A helical minibinder against an Aquificaceae redoxin domain

The starting design is an 89-residue minibinder with three helices, and the model cannot settle on where it sits on its target, a redoxin domain-containing protein from Aquificaceae. Plausible as they may look, the structures and binding effects here are all computed, not measured.

Target: MIKALLFFIFLILLSCKEETIYDLTFFDLSGRAVKIGSQGNKLLLYVWSGTCIGHTEDLKVLNSNYEKLTKDYLVVSVAVFMTSEGIKEFLQKVKIEPRFPILADPKGNLTEIEKLIFLPATLVFTPEGKLLNNYPRFPLQRLMSGLHHHY

Starting binder: DRQRRLAIFLAKRAIEFKERADDPGISREFLKNQAKHTLSMLEQLIKELKKKEEEAGKSNPEERRRARKLLRFVKSLYKAFKAFVDKVL

In silico complex, binder last:
Amino acid sequence: MIKALLFFIFLILLSCKEETIYDLTFFDLSGRAVKIGSQGNKLLLYVWSGTCIGHTEDLKVLNSNYEKLTKDYLVVSVAVFMTSEGIKEFLQKVKIEPRFPILADPKGNLTEIEKLIFLPATLVFTPEGKLLNNYPRFPLQRLMSGLHHHY
Amino acid sequence: DRQRRLAIFLAKRAIEFKERADDPGISREFLKNQAKHTLSMLEQLIKELKKKEEEAGKSNPEERRRARKLLRFVKSLYKAFKAFVDKVL
């Protein structure tokens, strides 16, 4: 009796795993609930909010380099504390047609599992969802450096 | 729920900003932009909470009180953070 209870408590403690980026629910631009699907690549996650500074330029740089980045990364953007409608209005205003998914996180769920000190930011995760890097803004040269180390 | 979570997030960022304001590894322009972003989000949240307090009005005194309490917190955070930013930047 007592040993079975201790074993059960031990199993409960072993089951307390931290939520990963892949466990979070976001919303696409149509307002549909979606999760980021791991695809065996590292995740490049660009995180911003509508009142950020520099995010328009960063999104344009990301858009222009999307095809190169997708050779080594799953590329996704998340706008924290924004609705899908707010993101669409922003994209129309700045005339960006994104070539990558932009997801809404209206409740800021991402900020509960990741320390987001400065926005906009670029987060890099392993395919398993462990954080590798947290860069301010969108450091294209750092993100591309691994692609050029062959020769 | 969103507004409270956003207020907590902005408080955490204000604390981290104060801890890193003297870090020579962070450019002054980047810090200014982070401060401006944080102040803009606080200003927008204040506007939203004022509207929520007004819309709750006489008909929903509990919701009005909750909105007022959070609004008072966010206003205090805004004033303190703005004063710090103006001093160090």

Each step mutates the best design so far, the incumbent, and is judged against it. We begin with K87->R in the binder's helix 3, where no contacts can be assigned. The variant is predicted to engage the target about as strongly as the incumbent. Trading one long cation for another leaves the pose unresolved, and K87 stays.

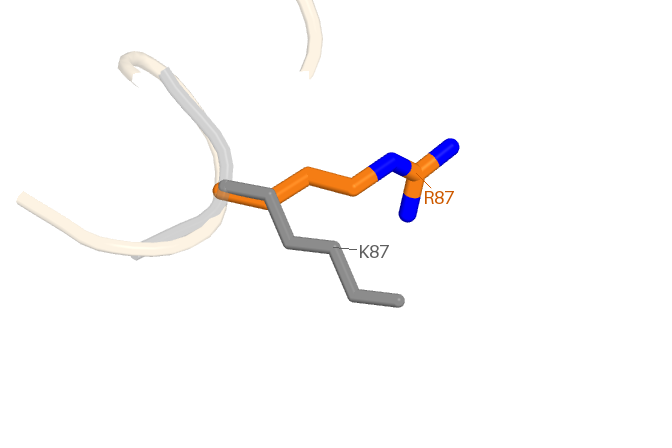
K87->R, with no target residue near enough to draw; in the close-ups, old side chains are gray, new ones orange and target residues blue. In every panel, a dashed line is a polar contact in that particular model; the text goes by what most predictions agree on, which may be fewer bonds.

Next is F9->L in helix 1, again with no known partners. As far as predicted binding goes, it is detrimental. There is still no reliable pose to explain why, and the phenylalanine is kept.

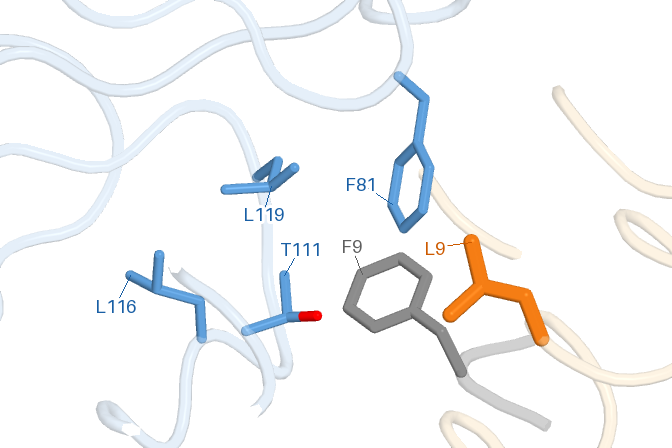
F9->L, with target F81, T111, L116 and L119.

R5->E + L6->M + R20->N changes three unplaced residues of helix 1. This variant's affinity probably sinks below the incumbent's. It sheds positive charge, but with the docking still uncertain we cannot assign a cause, and the set is dropped.

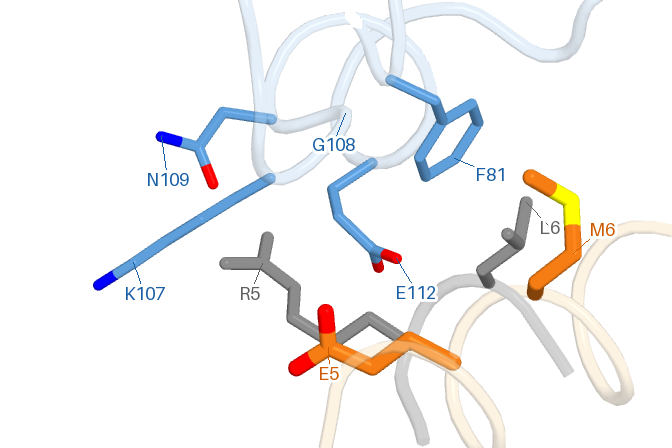
R5->E and L6->M, with target F81, K107, G108, N109 and E112.

R2->Y + H37->N + M41->F alters one position in helix 1 and two in helix 2, none with defined contacts. In the computational screen, it is predicted to strengthen binding. A definite pose appears. Binder N37 hydrogen-bonds to target T51, including its backbone, and rests against T51 and C52; F41 lies on target S49 and T51, and Y2 grazes P106. An amide suits exposed loop backbone, and a rigid ring beside it may help seat helix 2, though the credit cannot be divided. This becomes the incumbent.

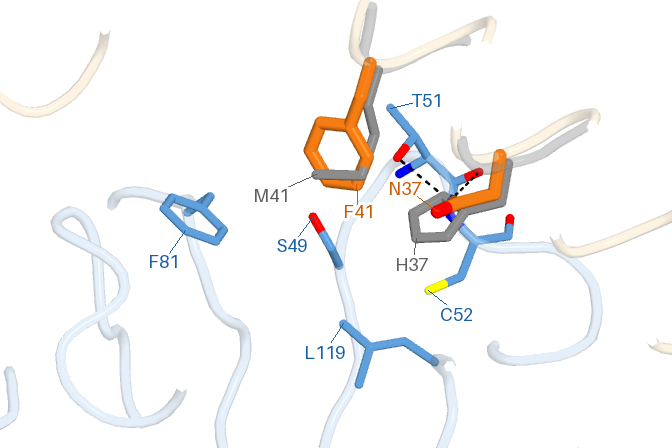
H37->N and M41->F, with target S49, T51, C52, F81 and L119.

N33->F replaces a helix 2 asparagine that leans on target I53. Under this mutation, modelled affinity moves downward. The pose becomes uncertain again. A ring might seem a natural partner for isoleucine, but perhaps its bulk disturbs the seating of the helix. N33 stays.

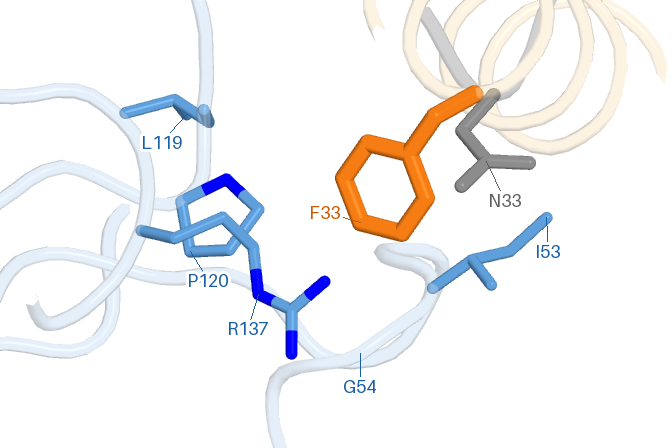
N33->F, with target I53, G54, L119, P120 and R137.

Now take I8->R + R13->Q + F30->E. In helix 1, I8 has no lasting contact, while R13 lies against target I117 and F118 and hydrogen-bonds to the I117 backbone. F30, in helix 2, rests on target F118, P136 and R137. Given these mutations, the binder will likely bind far better. R8 forms a salt bridge with target E112, Q13 preserves the arginine's contacts without its charge, and E30 comes free of the target. Binder N33 loses I53, and N37 its bond to the T51 backbone. The new charge pair may outweigh those losses, but no mutation is isolated. All three are carried forward.

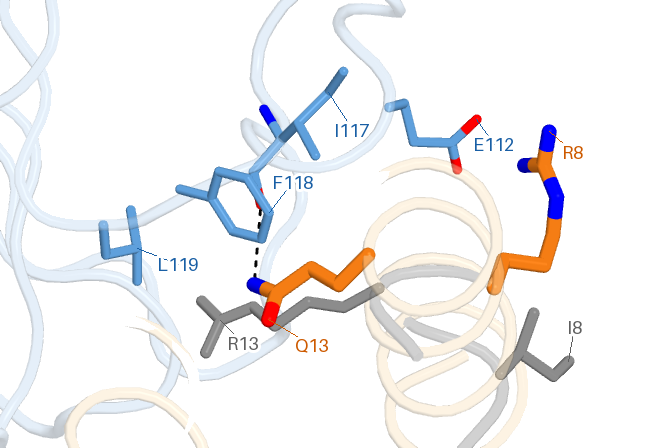
R13->Q and I8->R, with target E112, I117, F118 and L119.

K12->D removes a helix 1 lysine that hydrogen-bonds to the backbone of target T111, I113 and L116. The variant is predicted to engage the target more strongly than the incumbent, and takes its place. The pose shifts, with D12 resting on target I117. Binder F9 leaves T111 and I117 and picks up S49 and T51, Y2 gains K107, and Q13 stops packing on I117. My inference is that the long lysine held helix 1 in a less favorable position, so well-formed hydrogen bonds can be worth giving up.

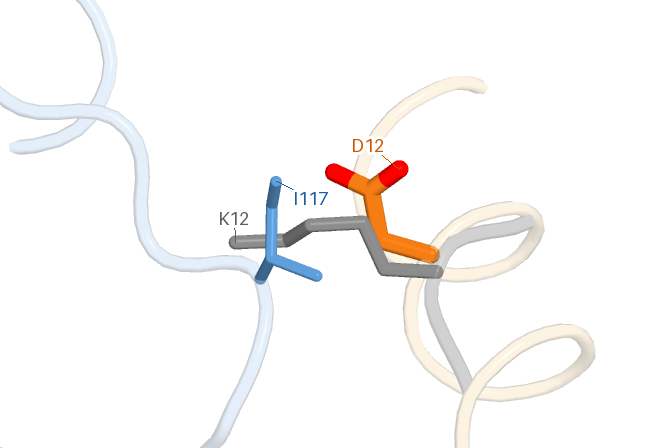
K12->D beside target I117, with the old binder laid onto the new pose.

In D1->S + L6->A + N33->F, the binder's terminal D1 is free, L6 in helix 1 sits on target F81, and N33 just brushes I53. For predicted binding, the combination is strongly detrimental. S1 remains free, A6 still reaches F81, and F33 grazes target K93. Despite new contacts along the target's G50–I53 loop, binder F9 loses T51, and Q13 and N37 lose their backbone bonds to I117 and C52. Alanine probably covers F81 less well, but F33 is also suspect. The incumbent stands.

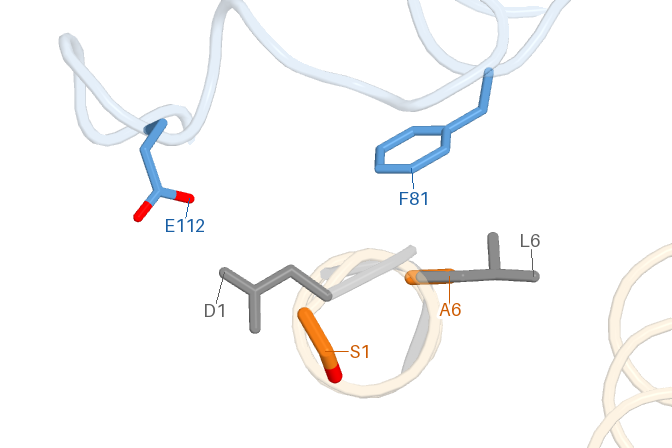
L6->A and D1->S, with target F81 and E112.

Next comes F9->L + I15->T + N33->F. Binder F9 now nestles among target S49, T51, V80, F81 and L119, I15 in helix 1 has no regular partner, and N33 skims I53. Affinity probably falls far below the incumbent's. In a shifted pose, L9 reaches only F81 and L116, T15 stays free, and F33 meets I53, P120 and R137. Binder R8 regains the E112 salt bridge, absent in the incumbent, but D12 loses I117 and Q13 its bond to T51. Leucine seems too small for the ring's site, though F33 may share the blame. The set is discarded.

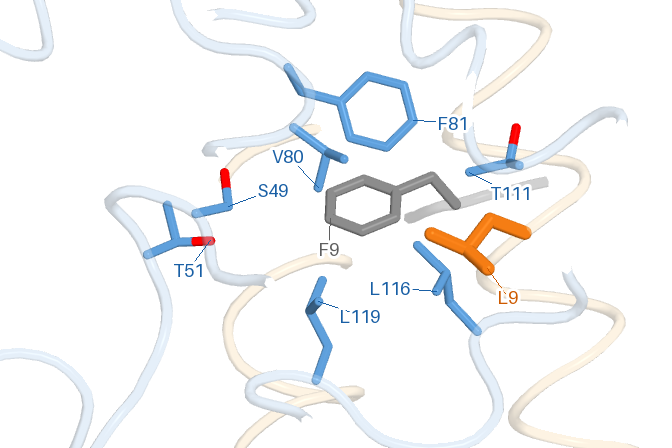
F9->L, with target S49, T51, V80, F81, T111, L116 and L119.

D12->K + Q44->D + S76->A restores the lysine where D12 touches target I117; Q44 in helix 2 only skims target G86 and E89, and S76 in helix 3 is free. The screen predicts much weaker binding. K12 merely grazes L116 and F118, and neither D44 nor A76 holds a contact. Target E112 pairs with binder R8 in place of R5, while F9 loses S49 and F41 loses G50. This fits a preference for a short residue at 12, although the other mutations may contribute. D12 stays.

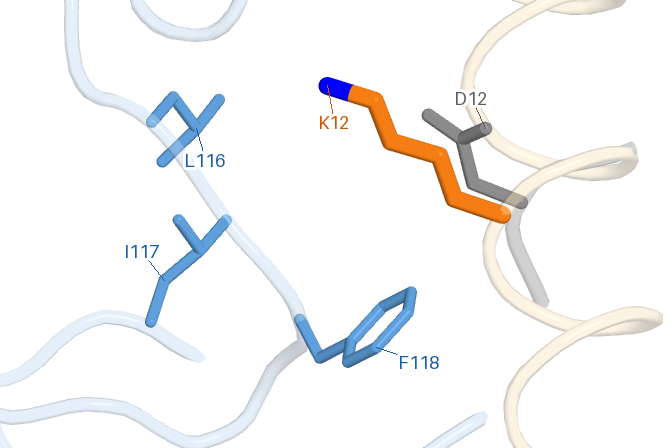
D12->K, with target L116, I117 and F118.

F9->L + T38->S + K51->R pairs the ring substitution with two in helix 2, where T38 rests on target T51 and hydrogen-bonds to its backbone, and the binder's K51 is unengaged. Modelled affinity moves sharply downward, so none is kept. The pose shifts, L9 retains only F81, and S38 and R51 hold nothing steadily. Binder R5 also loses F81, N37 its C52 bond, and F41 G50. Serine keeps the hydroxyl, so threonine's methyl may help position it, but the loss of F9 confounds that reading.

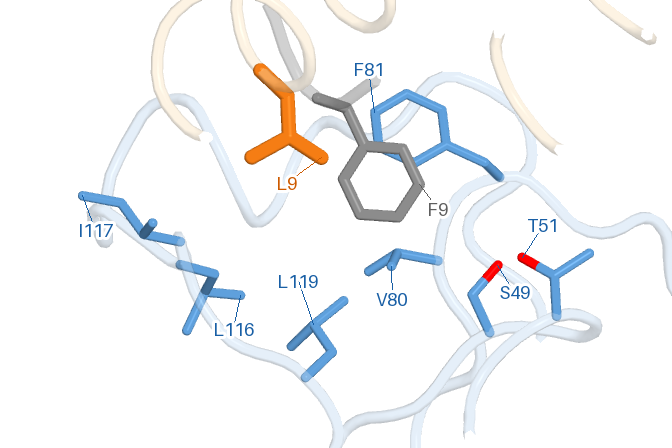
F9->L, with target S49, T51, V80, F81, L116, I117 and L119.

L6->W puts a large aromatic where binder leucine meets target F81. With it, the binder will likely bind far worse. W6 still touches F81, but Y2 and R5 lose that ring and F9 loses T51. The indole apparently crowds out neighbors that share the same surface, and leucine is retained.

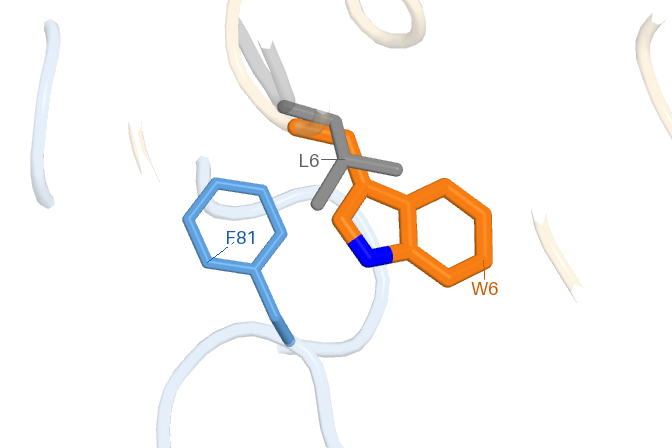
L6->W, with target F81.

Consider D1->N + R5->M + E48->R. Binder D1 is free. R5 lies against target F81 and E112, forms a salt bridge with E112 and hydrogen-bonds to the K107 backbone; E48 in helix 2 touches and hydrogen-bonds to target T83. The variant is predicted to engage the target far less strongly than the incumbent, and is dropped. No dependable pose remains. Methionine can mimic arginine's aliphatic stem but not its polar head, and the charge reversal at 48 could cost as well.

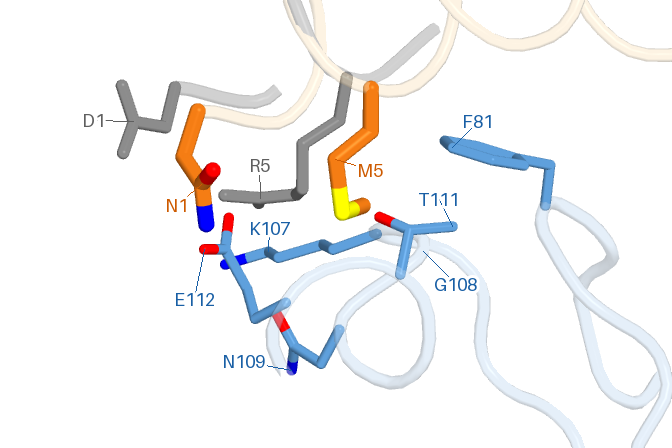
R5->M and D1->N, with target F81, K107, G108, N109, T111 and E112, the variant laid onto the earlier design's pose.

R5->K + F9->L + K51->R makes fairly conservative changes to the binder's E112 partner, its ring beside V80 and F81, and its free helix 2 lysine. For computed binding, they are severely detrimental, and none survives. The model cannot place the variant. Lysine may be unable to bridge E112 and the K107 backbone as a guanidinium does, but L9 could account for the decline too.

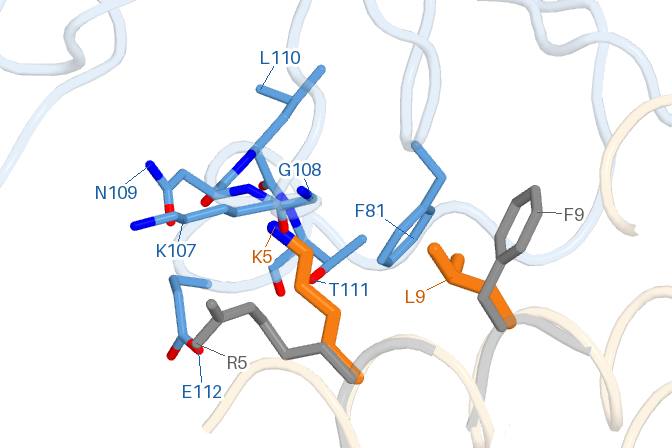
F9->L and R5->K, with target F81, K107, G108, N109, L110, T111 and E112, the variant laid onto the earlier design's pose.

E16->K + E19->D + N37->D changes helix 1 glutamates that respectively rest on and graze target F118, plus the asparagine bonded to the C52 backbone. Affinity probably drops well below the incumbent's, and the set is rejected. The docking turns uncertain. Aspartate lacks asparagine's hydrogen-bond donor and would put a charge against the loop, a possible cause alongside the reversal at 16.

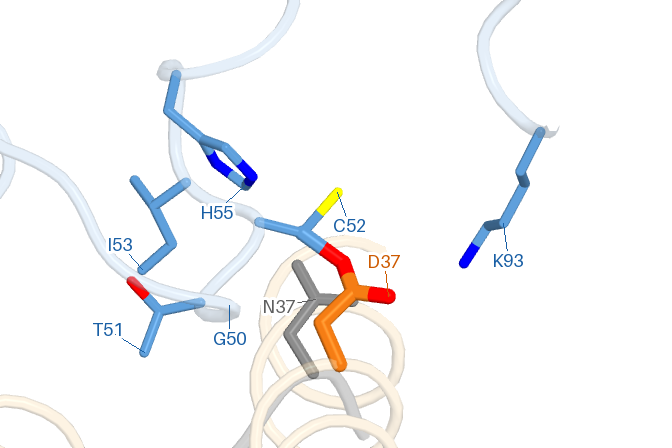
N37->D, with target G50, T51, C52, I53, H55 and K93.

R5->H + L6->F + F9->I replaces three binder residues that all touch target F81. The screen predicts a large loss of binding, leaving the incumbent in place. No pose is well defined. Presumably the fit around F81 depends on shape: histidine lacks arginine's reach, phenylalanine adds bulk, and isoleucine offers no flat face.

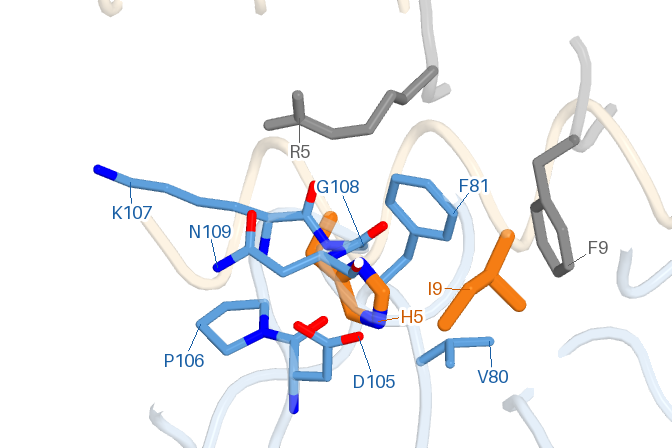
F9->I and R5->H, with target V80, F81, D105, P106, K107, G108 and N109, the variant laid onto the earlier design's pose.

Q34->K changes a helix 2 glutamine lying against target I53. Under it, predicted affinity moves downward. K34 hydrogen-bonds to the T51 backbone instead, while binder Q13 loses its bond to the I117 backbone. The new bond seems not to repay what it displaces, so Q34 stays.

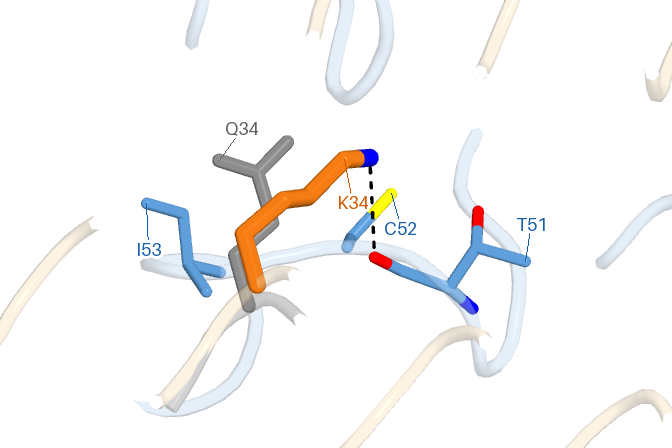
Q34->K, with target T51, C52 and I53.

R5->Q + E16->K + E30->Q alters the binder's arginine on E112, its glutamate on F118, and another that brushes I53. Given these, the binder will likely bind far worse, and they are not adopted. The pose is again unresolved. Glutamine cannot form the salt bridge, though K16 was also present in an earlier variant that lost its pose.

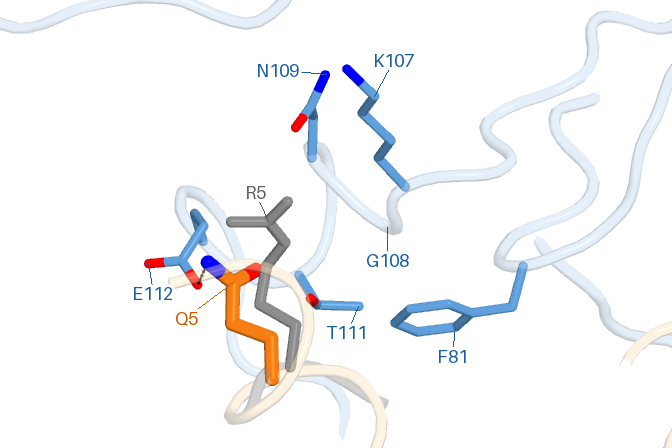
R5->Q, with target F81, K107, G108, N109, T111 and E112.

The best design overall is therefore the one reached with K12->D, which also carries R2->Y + H37->N + M41->F and I8->R + R13->Q + F30->E. It is predicted to bind far better than the start, through a confidently modelled interface on helices 1 and 2.

Final binder: DYQRRLARFLADQAIEFKERADDPGISREELKNQAKNTLSFLEQLIKELKKKEEEAGKSNPEERRRARKLLRFVKSLYKAFKAFVDKVL

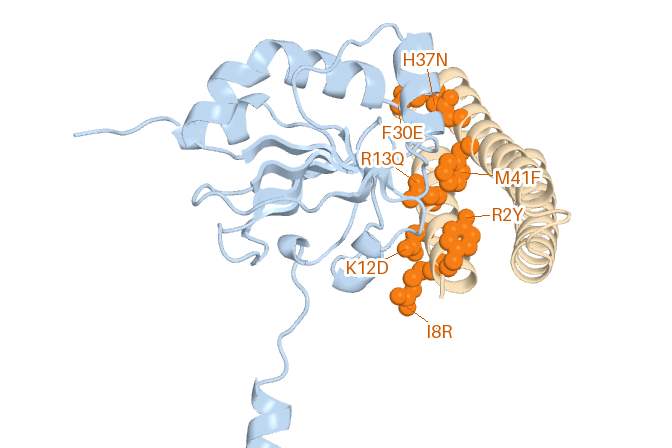
The final complex, with the target pale blue, the binder pale orange and side chains that differ from the start as orange spheres.

For this target, the predictions favor a close fit around F81, supplied by binder Y2, R5, L6, F9 and F41. Position 9 wants an aromatic ring that also reaches S49, T51, V80 and L119, position 6 a medium-sized aliphatic, and position 5 apparently an arginine linking E112 to the K107 backbone. Along the target's G50–I53 loop they favor neutral polar residues, Q13, Q34, N37 and T38, with F41 alongside. A short aspartate at 12 suits the approach to I117, whose backbone bonds to Q13, while E16 on F118 and E48 on T83 complete the edges.

The predictions argue against tryptophan at 6, leucine at 9, lysine at 12 or 34, and phenylalanine at 33, each compared through a single mutation. The other preferences rest on contacts and grouped mutations and are less certain. Throughout, a new contact appears to be worth little if it unseats the ones around it.